# Designing a minibinder for an Alteromonas helix-turn-helix protein

Target sequence: MADSKALVNEIFKAIPPRKAISTIHDAGLSERSVYKWRRGQTCPSFDNLQAFANAVGLELSLTAKDES

Starting binder: SALEARNQRFFLYLHPAGNESRVLAVVELPPSDPRARFRDVASFYRTLVASGASRRRVEGARRALPALQRMIDAEEAQ

Predicted complex (target, then binder):
Amino acid sequence: MADSKALVNEIFKAIPPRKAISTIHDAGLSERSVYKWRRGQTCPSFDNLQAFANAVGLELSLTAKDES
Amino acid sequence: SALEARNQRFFLYLHPAGNESRVLAVVELPPSDPRARFRDVASFYRTLVASGASRRRVEGARRALPALQRMIDAEEAQ
């Protein structure tokens, strides 16, 4: 499994103090879904994870290893 | 070239917008549920390309697409 919980935790670290609920709302996400992701109960879609990251000025990038 | 086709590995990087060199987290996309993760990654990749994202992000996604598509196709054939 990609460790989506680790990505969610890093996004939470970037949220300003006491702004978690407003940040989740601004991303167009439900609090229930985001906290389930944080607890590892469900996995976010990458679109939802990207929306969450964008709400705190972060981005997700996908790269393939192409080492020769 | 097709020399690299044997074992491609995929990485998802979290970084500040516009600062791709400052990596806050990196996760490899190993399959604990490869159908769900690869579908999610492929959907994200197609959305990224369609949205006209940054050249670096689009270029990285383009390099990954053939291998991701082969993995998705193999899983859907099961």
């Amino acid at each position: 499994m990609a460790d989506s919980k680790a990505l969610v935790n890093e996004i939470f670290k970037a949220i300003p103090p006491r702004k978690a609920i407003s940040t989740i709302h601004d991303a167009g996400l439900s609090e229930r879904s985001v906290y389930k992701w944080r607890r590892g109960q469900t996995c976010p879609s990458f679109d939802n994870l990207q929306a969450f990251a964008n709400a705190v000025g972060l981005e997700l990038s996908l790269t393939a290893k192409d080492e020769s | 070239s097709a020399l690299e086709a044997r074992n491609q590995r995929f990485f998802l990087y979290l970084h500040p917008a516009g600062n791709e060199s400052r990596v806050l987290a990196v996760v490899e996309l190993p399959p604990s549920d490869p159908r769900a993760r690869f579908r999610d990654v492929a959907s994200f990749y197609r959305t990224l390309v369609a949205s006209g994202a940054s050249r670096r992000r689009v270029e990285g996604a383009r390099r990954a697409l053939p291998a991701l598509q082969r993995m998705i196709d193999a899983e859907e054939a099961q």

Every structure and binding effect described here is a computational prediction, not a measurement.

## Mutant 1

Would swapping the binder's arginine 37 to glutamine weaken binding?

Prediction: No, it would bind far better, and this becomes the working design.

Arg37, in the second helix, only grazes the target's Cys43 and Phe46, and glutamine makes no lasting contact. The benefit may be indirect: nearby, binder Asp40 gains a hydrogen bond to the target's Phe46 backbone, and binder Thr47 to its Asp47.

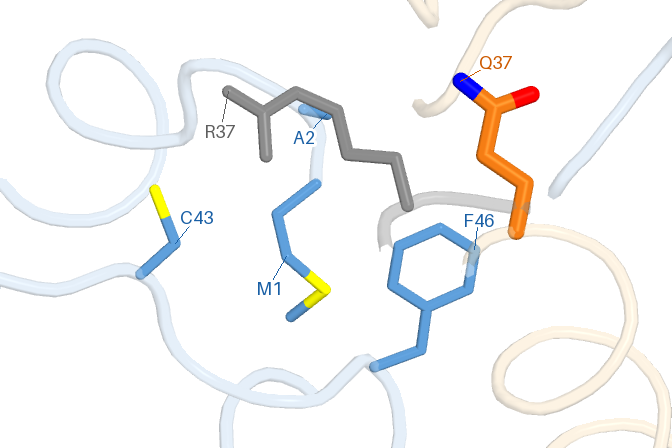
Arginine 37 to glutamine near target Cys43 and Phe46, with the old side chain gray, the new one orange and the target blue. In every panel, a dashed line is a polar contact in that particular model; some don't hold up in repeat predictions, and the text doesn't count them.

## Mutant 2

Do asparagine 7 to arginine, leucine 24 to isoleucine and phenylalanine 44 to tryptophan together help or hinder binding?

Prediction: They help, and all three join the working design.

Positions 7 and 24 keep their contacts. In the second helix, Trp44 still meets the target's Phe46, Gln50 and Leu60, but also reaches Asp47, Ser61 and Leu62 and hydrogen-bonds to Gln50. Its larger ring, with an NH donor, plausibly suits this partly polar patch, though no swap is tested alone.

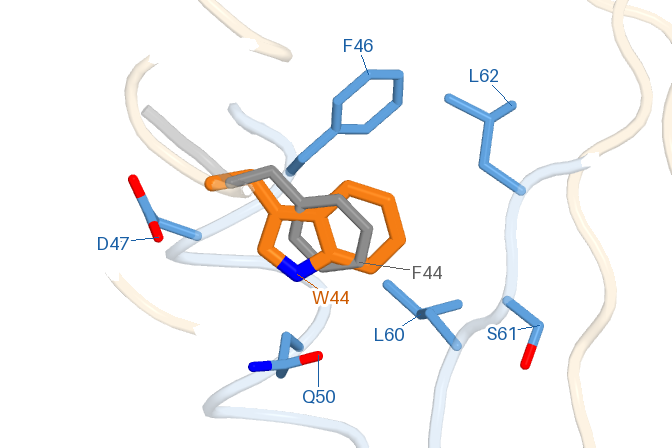
Phenylalanine 44 to tryptophan among target Phe46, Gln50, Leu60 and Leu62.

## Mutant 3

Is the working design improved by glutamate 4 to leucine, threonine 47 to serine and arginine 63 to glutamate?

Prediction: It appears not; binding worsens sharply.

Helical positions 4 and 63 make no lasting target contact before or after, and Ser47 keeps the hydrogen bond to target Asp47. Binder Asp40 loses its bond to the target's Phe46 backbone, but the contacts do not reveal which swap is responsible.

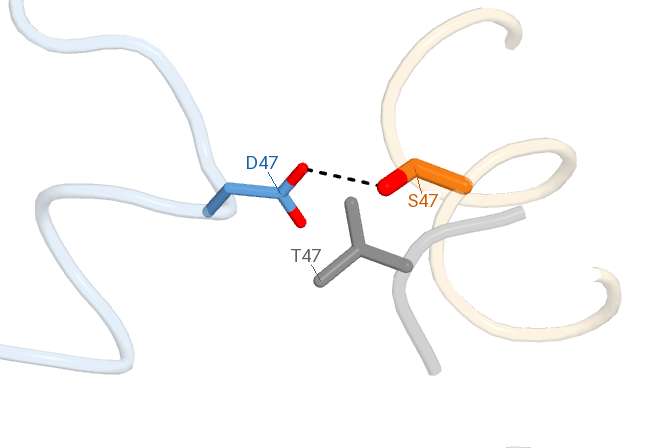
Threonine 47 to serine beside target Asp47, with the old binder laid onto the new pose.

## Mutant 4

True or false: phenylalanine 10 to arginine, leucine 12 to lysine and leucine 29 to glutamine would favor binding.

Prediction: False; they would strongly disfavor it.

No reliable bound arrangement emerges. In the working design's first strand, Phe10 rests against target Ala64, and Leu12 sits among target Met1, Leu7, Phe46, Leu60 and Leu62. Loop residue Leu29 also meets Met1 and Phe46. Charged and polar groups probably suit this oily surface poorly.

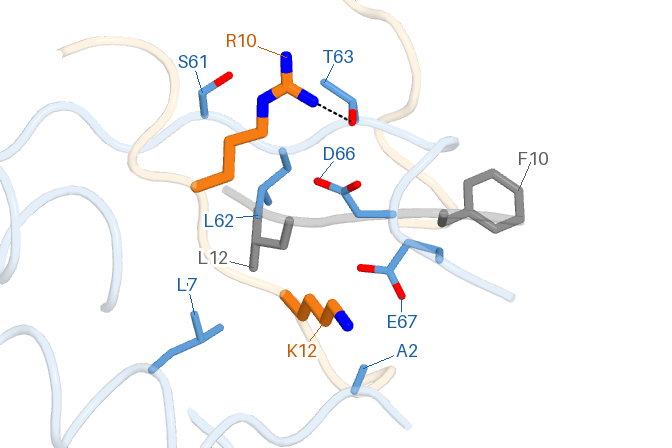
Leucine 12 to lysine and phenylalanine 10 to arginine near target Leu7, Leu62 and Thr63.

## Mutant 5

Do leucine 14 to arginine, glycine 18 to alanine and glutamate 20 to aspartate improve or worsen binding?

Prediction: They worsen it greatly.

This mutant cannot be placed on the target with certainty. Beforehand, Leu14 lies against target Ile11 and Leu58, the Gly18 backbone hydrogen-bonds to target Glu59, and Glu20 brushes target Ser61. Burying arginine's charge is a likely cost, although the two loop swaps may contribute.

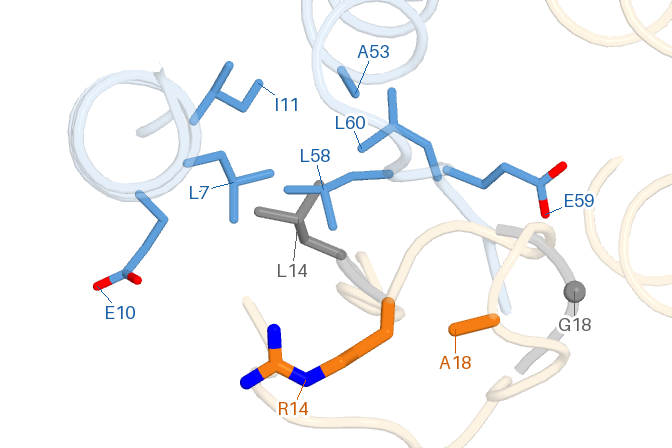
Leucine 14 to arginine and glycine 18 to alanine, laid onto the earlier pose near target Ile11, Leu58 and Glu59.

## Mutant 6

What would you expect from tyrosine 13 to phenylalanine, leucine 29 to tyrosine and leucine 48 to asparagine?

Prediction: Much weaker binding, most likely.

Phe13 keeps its contacts with target Ser61, but Tyr29 loses the target's Met1 and Phe46, and Asn48 no longer grazes its Gln50. The binder shifts, pulling Leu12 away from target Leu7 and Leu60. Disturbed hydrophobic packing may explain the loss.

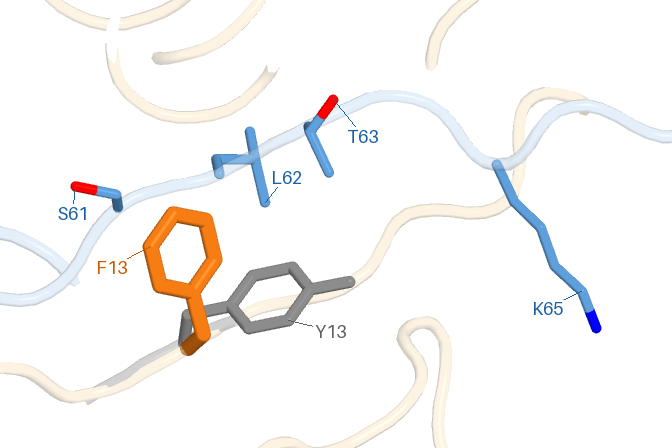
Tyrosine 13 to phenylalanine near target Ser61, Thr63 and Lys65.

## Mutant 7

Would alanine 5 to isoleucine, arginine 9 to leucine and alanine 67 to leucine make the working design bind less well?

Prediction: Yes, less well.

Leu9 keeps the first strand's backbone bond to target Lys65 but cannot form arginine's salt bridge with target Glu67. Binder Leu67 gains firmer contact with target Ala64, while position 5 stays clear. The lost charge pair is a plausible cause, though not an isolated one.

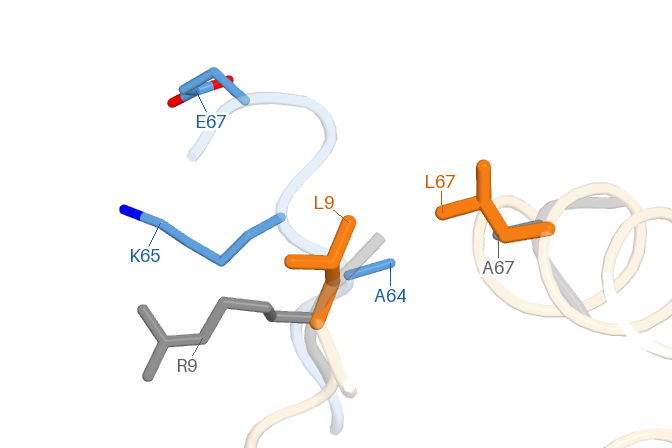
Arginine 9 to leucine and alanine 67 to leucine near target Ala64, Lys65 and Glu67.

## Mutant 8

Is glycine 60 to valine a help, a hindrance or neither?

Prediction: A major hindrance.

Gly60, in the third helix, lightly touches target Leu62; valine also brushes target Ala64. Farther off, binder Ala17 and Gly18 lose their contacts with target Glu59. A branched side chain may crowd a spot where the helix passes close to the target.

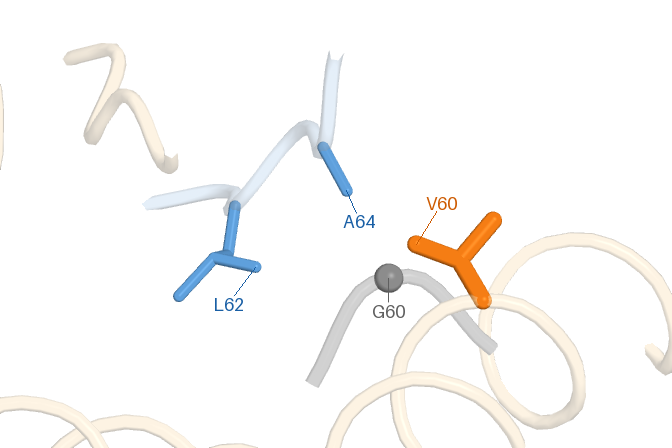
Glycine 60 to valine beside target Leu62 and Ala64.

## Mutant 9

Does leucine 14 to tryptophan improve the binder?

Prediction: It appears not; binding is far worse.

Tryptophan keeps target Ile11, loses Leu58 and reaches Leu7, Glu10, Leu49, Ala53 and Leu60. Binder Glu20 also ends up near the like-charged target Glu59. Wider contact need not mean better fit: taken with the arginine in mutant 5, this suggests a site for a medium-sized hydrophobic residue.

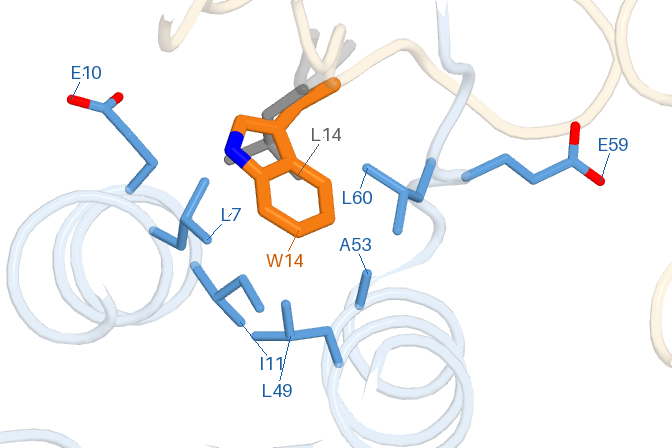
Leucine 14 to tryptophan among target Leu7, Ile11, Leu49 and Leu60.

## Mutant 10

True or false: alanine 5 to serine, alanine 17 to arginine and proline 30 to asparagine would favor binding.

Prediction: False; binding would be about the same, so the working design stands.

Arg17 keeps the loop's backbone bond to target Gly57 and adds a hydrogen bond to the target's Asn54 backbone. Ser5 skims the target's tail, and Asn30 trades contact with target Ala2 for a light touch on Asp3. These peripheral contacts may be too exposed to matter much.

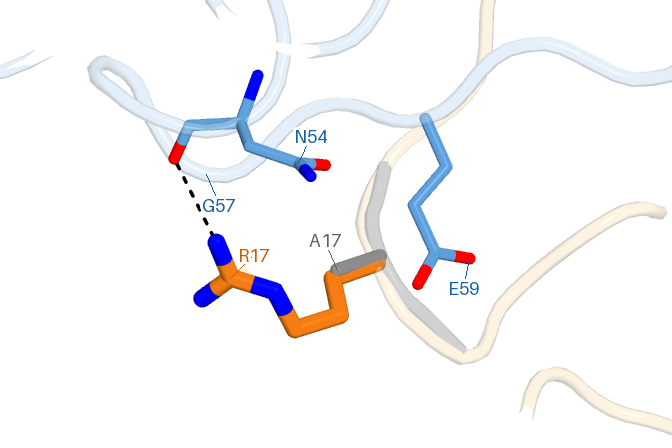
Alanine 17 to arginine near target Asn54, Gly57 and Glu59.

## Mutant 11

Does leucine 48 to glutamine improve or worsen binding?

Prediction: It worsens it substantially.

Glutamine meets target Gln50 more closely than leucine does, yet binder Trp44 loses contact with target Asp47. Asparagine here also features in a poor result, mutant 6, so leucine may provide hydrophobic support for the second helix.

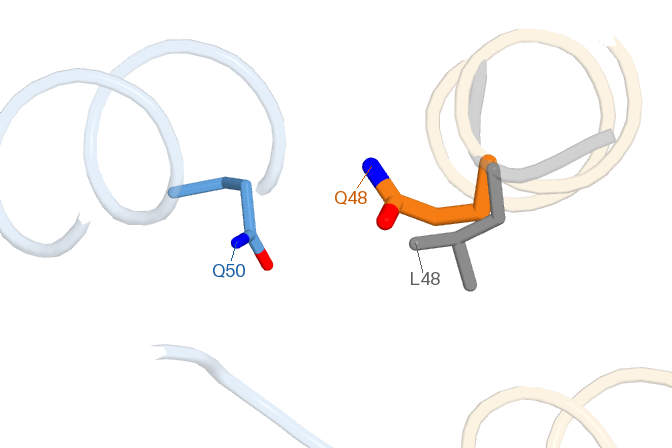
Leucine 48 to glutamine beside target Gln50.

## Mutant 12

What would you expect from tyrosine 13 to aspartate?

Prediction: Probably much weaker binding.

The backbone bond to target Ser61 survives, but the side-chain packing against it disappears. Aspartate is short, charged and a poor strand former, so it may undermine the pairing of binder and target strands. Mutant 6 leaves open whether another aromatic ring would do.

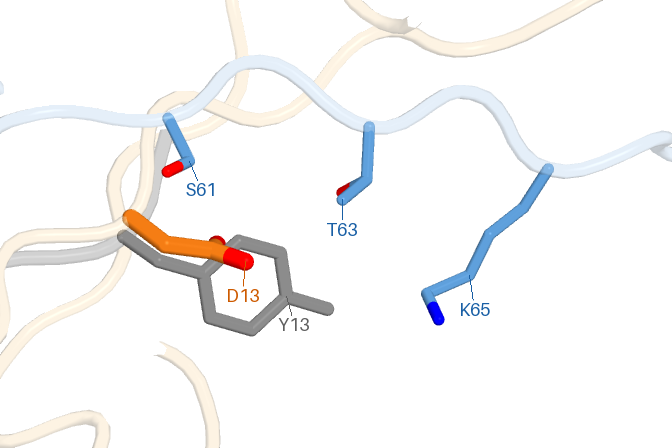
Tyrosine 13 to aspartate near target Ser61, Thr63 and Lys65.

## Mutant 13

Would alanine 5 to proline, alanine 25 to serine and alanine 64 to asparagine weaken binding?

Prediction: Yes, by a wide margin.

Binder Ala64 rests against target Leu62; asparagine instead hydrogen-bonds to the target backbone at Leu62 and Ala64. Ser25, like alanine, just brushes target Leu7 and Glu10, and Pro5 stays clear. The new bonds may not repay burying a polar group, and proline could disturb the first helix.

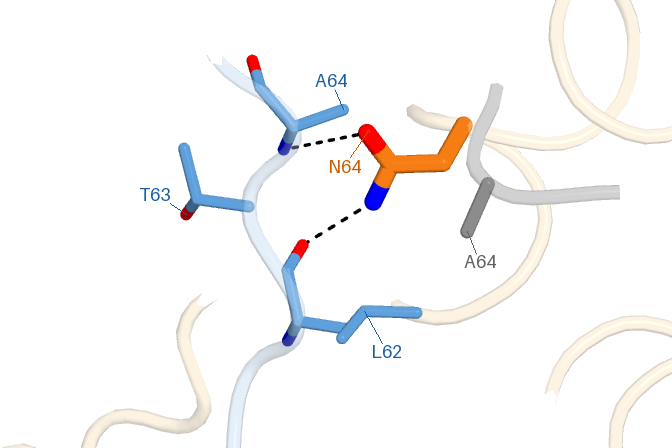
Alanine 64 to asparagine beside target Leu62, Thr63 and Ala64.

## Mutant 14

What is your verdict on proline 30 to valine: help, hindrance or neither?

Prediction: Neither, really, and it is not kept.

Proline leans on target Ala2, which valine only grazes. As with asparagine in mutant 10, this loop contact seems dispensable.

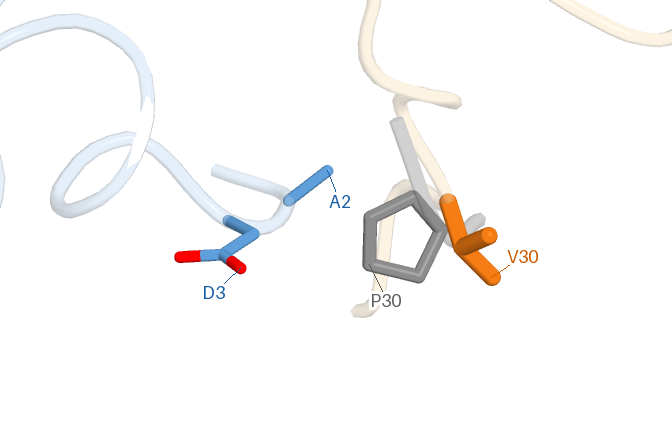
Proline 30 to valine near target Ala2 and Asp3.

## Mutant 15

Is the binder improved by glutamine 8 to serine?

Prediction: It appears not; little changes, and glutamine stays.

At the start of the first strand, a hydrogen bond replaces packing against target Asp66, which also gains a salt bridge with binder Arg70. Competition from water may limit what these bonds are worth.

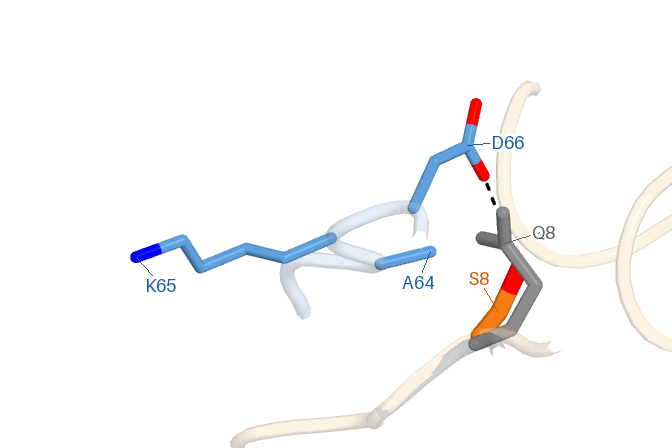
Glutamine 8 to serine near target Lys65 and Asp66.

## Mutant 16

True or false: aspartate 40 to tyrosine would favor binding.

Prediction: False; binding would be largely unaffected, and the swap is not adopted.

Aspartate touches target Ser45 and Phe46 and hydrogen-bonds to the latter's backbone. Tyrosine lies against target Met1 and Phe46 and bonds to the Pro44 backbone instead, apparently an even trade.

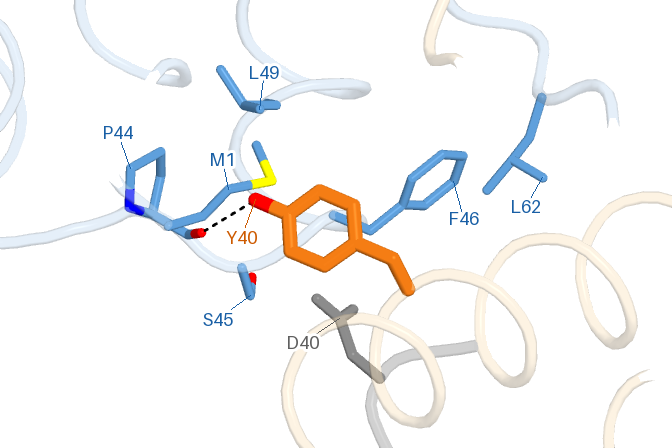
Aspartate 40 to tyrosine near target Met1, Pro44 and Phe46, with the old binder laid onto the new pose.

## What this target wants

Mutant 2 is the best overall, predicted to bind far better than the start. It carries Arg7, Ile24, Gln37 and Trp44.

Final sequence: SALEARRQRFFLYLHPAGNESRVIAVVELPPSDPRAQFRDVASWYRTLVASGASRRRVEGARRALPALQRMIDAEEAQ

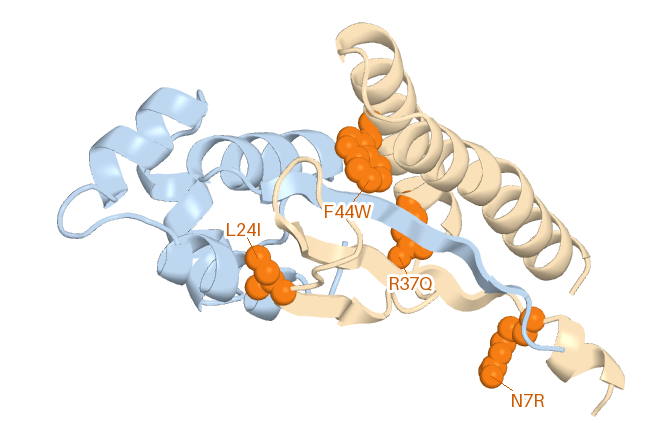
The final complex, with the target pale blue, the binder pale orange and side chains changed from the start as orange spheres.

The predictions favor a binder strand whose backbone pairs with the target from Gly57 to Glu67. Along it, they favor Arg9 opposite target Glu67, tyrosine over aspartate at 13, and hydrophobic residues at 10, 12 and 14, with leucine's size preferred at 14.

Around target Phe46 and Gln50, the favored binder has Leu29, Trp44, a supporting Leu48 and glutamine rather than arginine at 37. Facing target Leu62, small residues appear best: Gly60 and Ala64. Binder positions 8, 17, 30 and 40 tolerate the swaps tried.

The predictions argue against putting charged or polar groups on the hydrophobic face, or adding bulk at 14 or 60, even when the swap creates new contacts.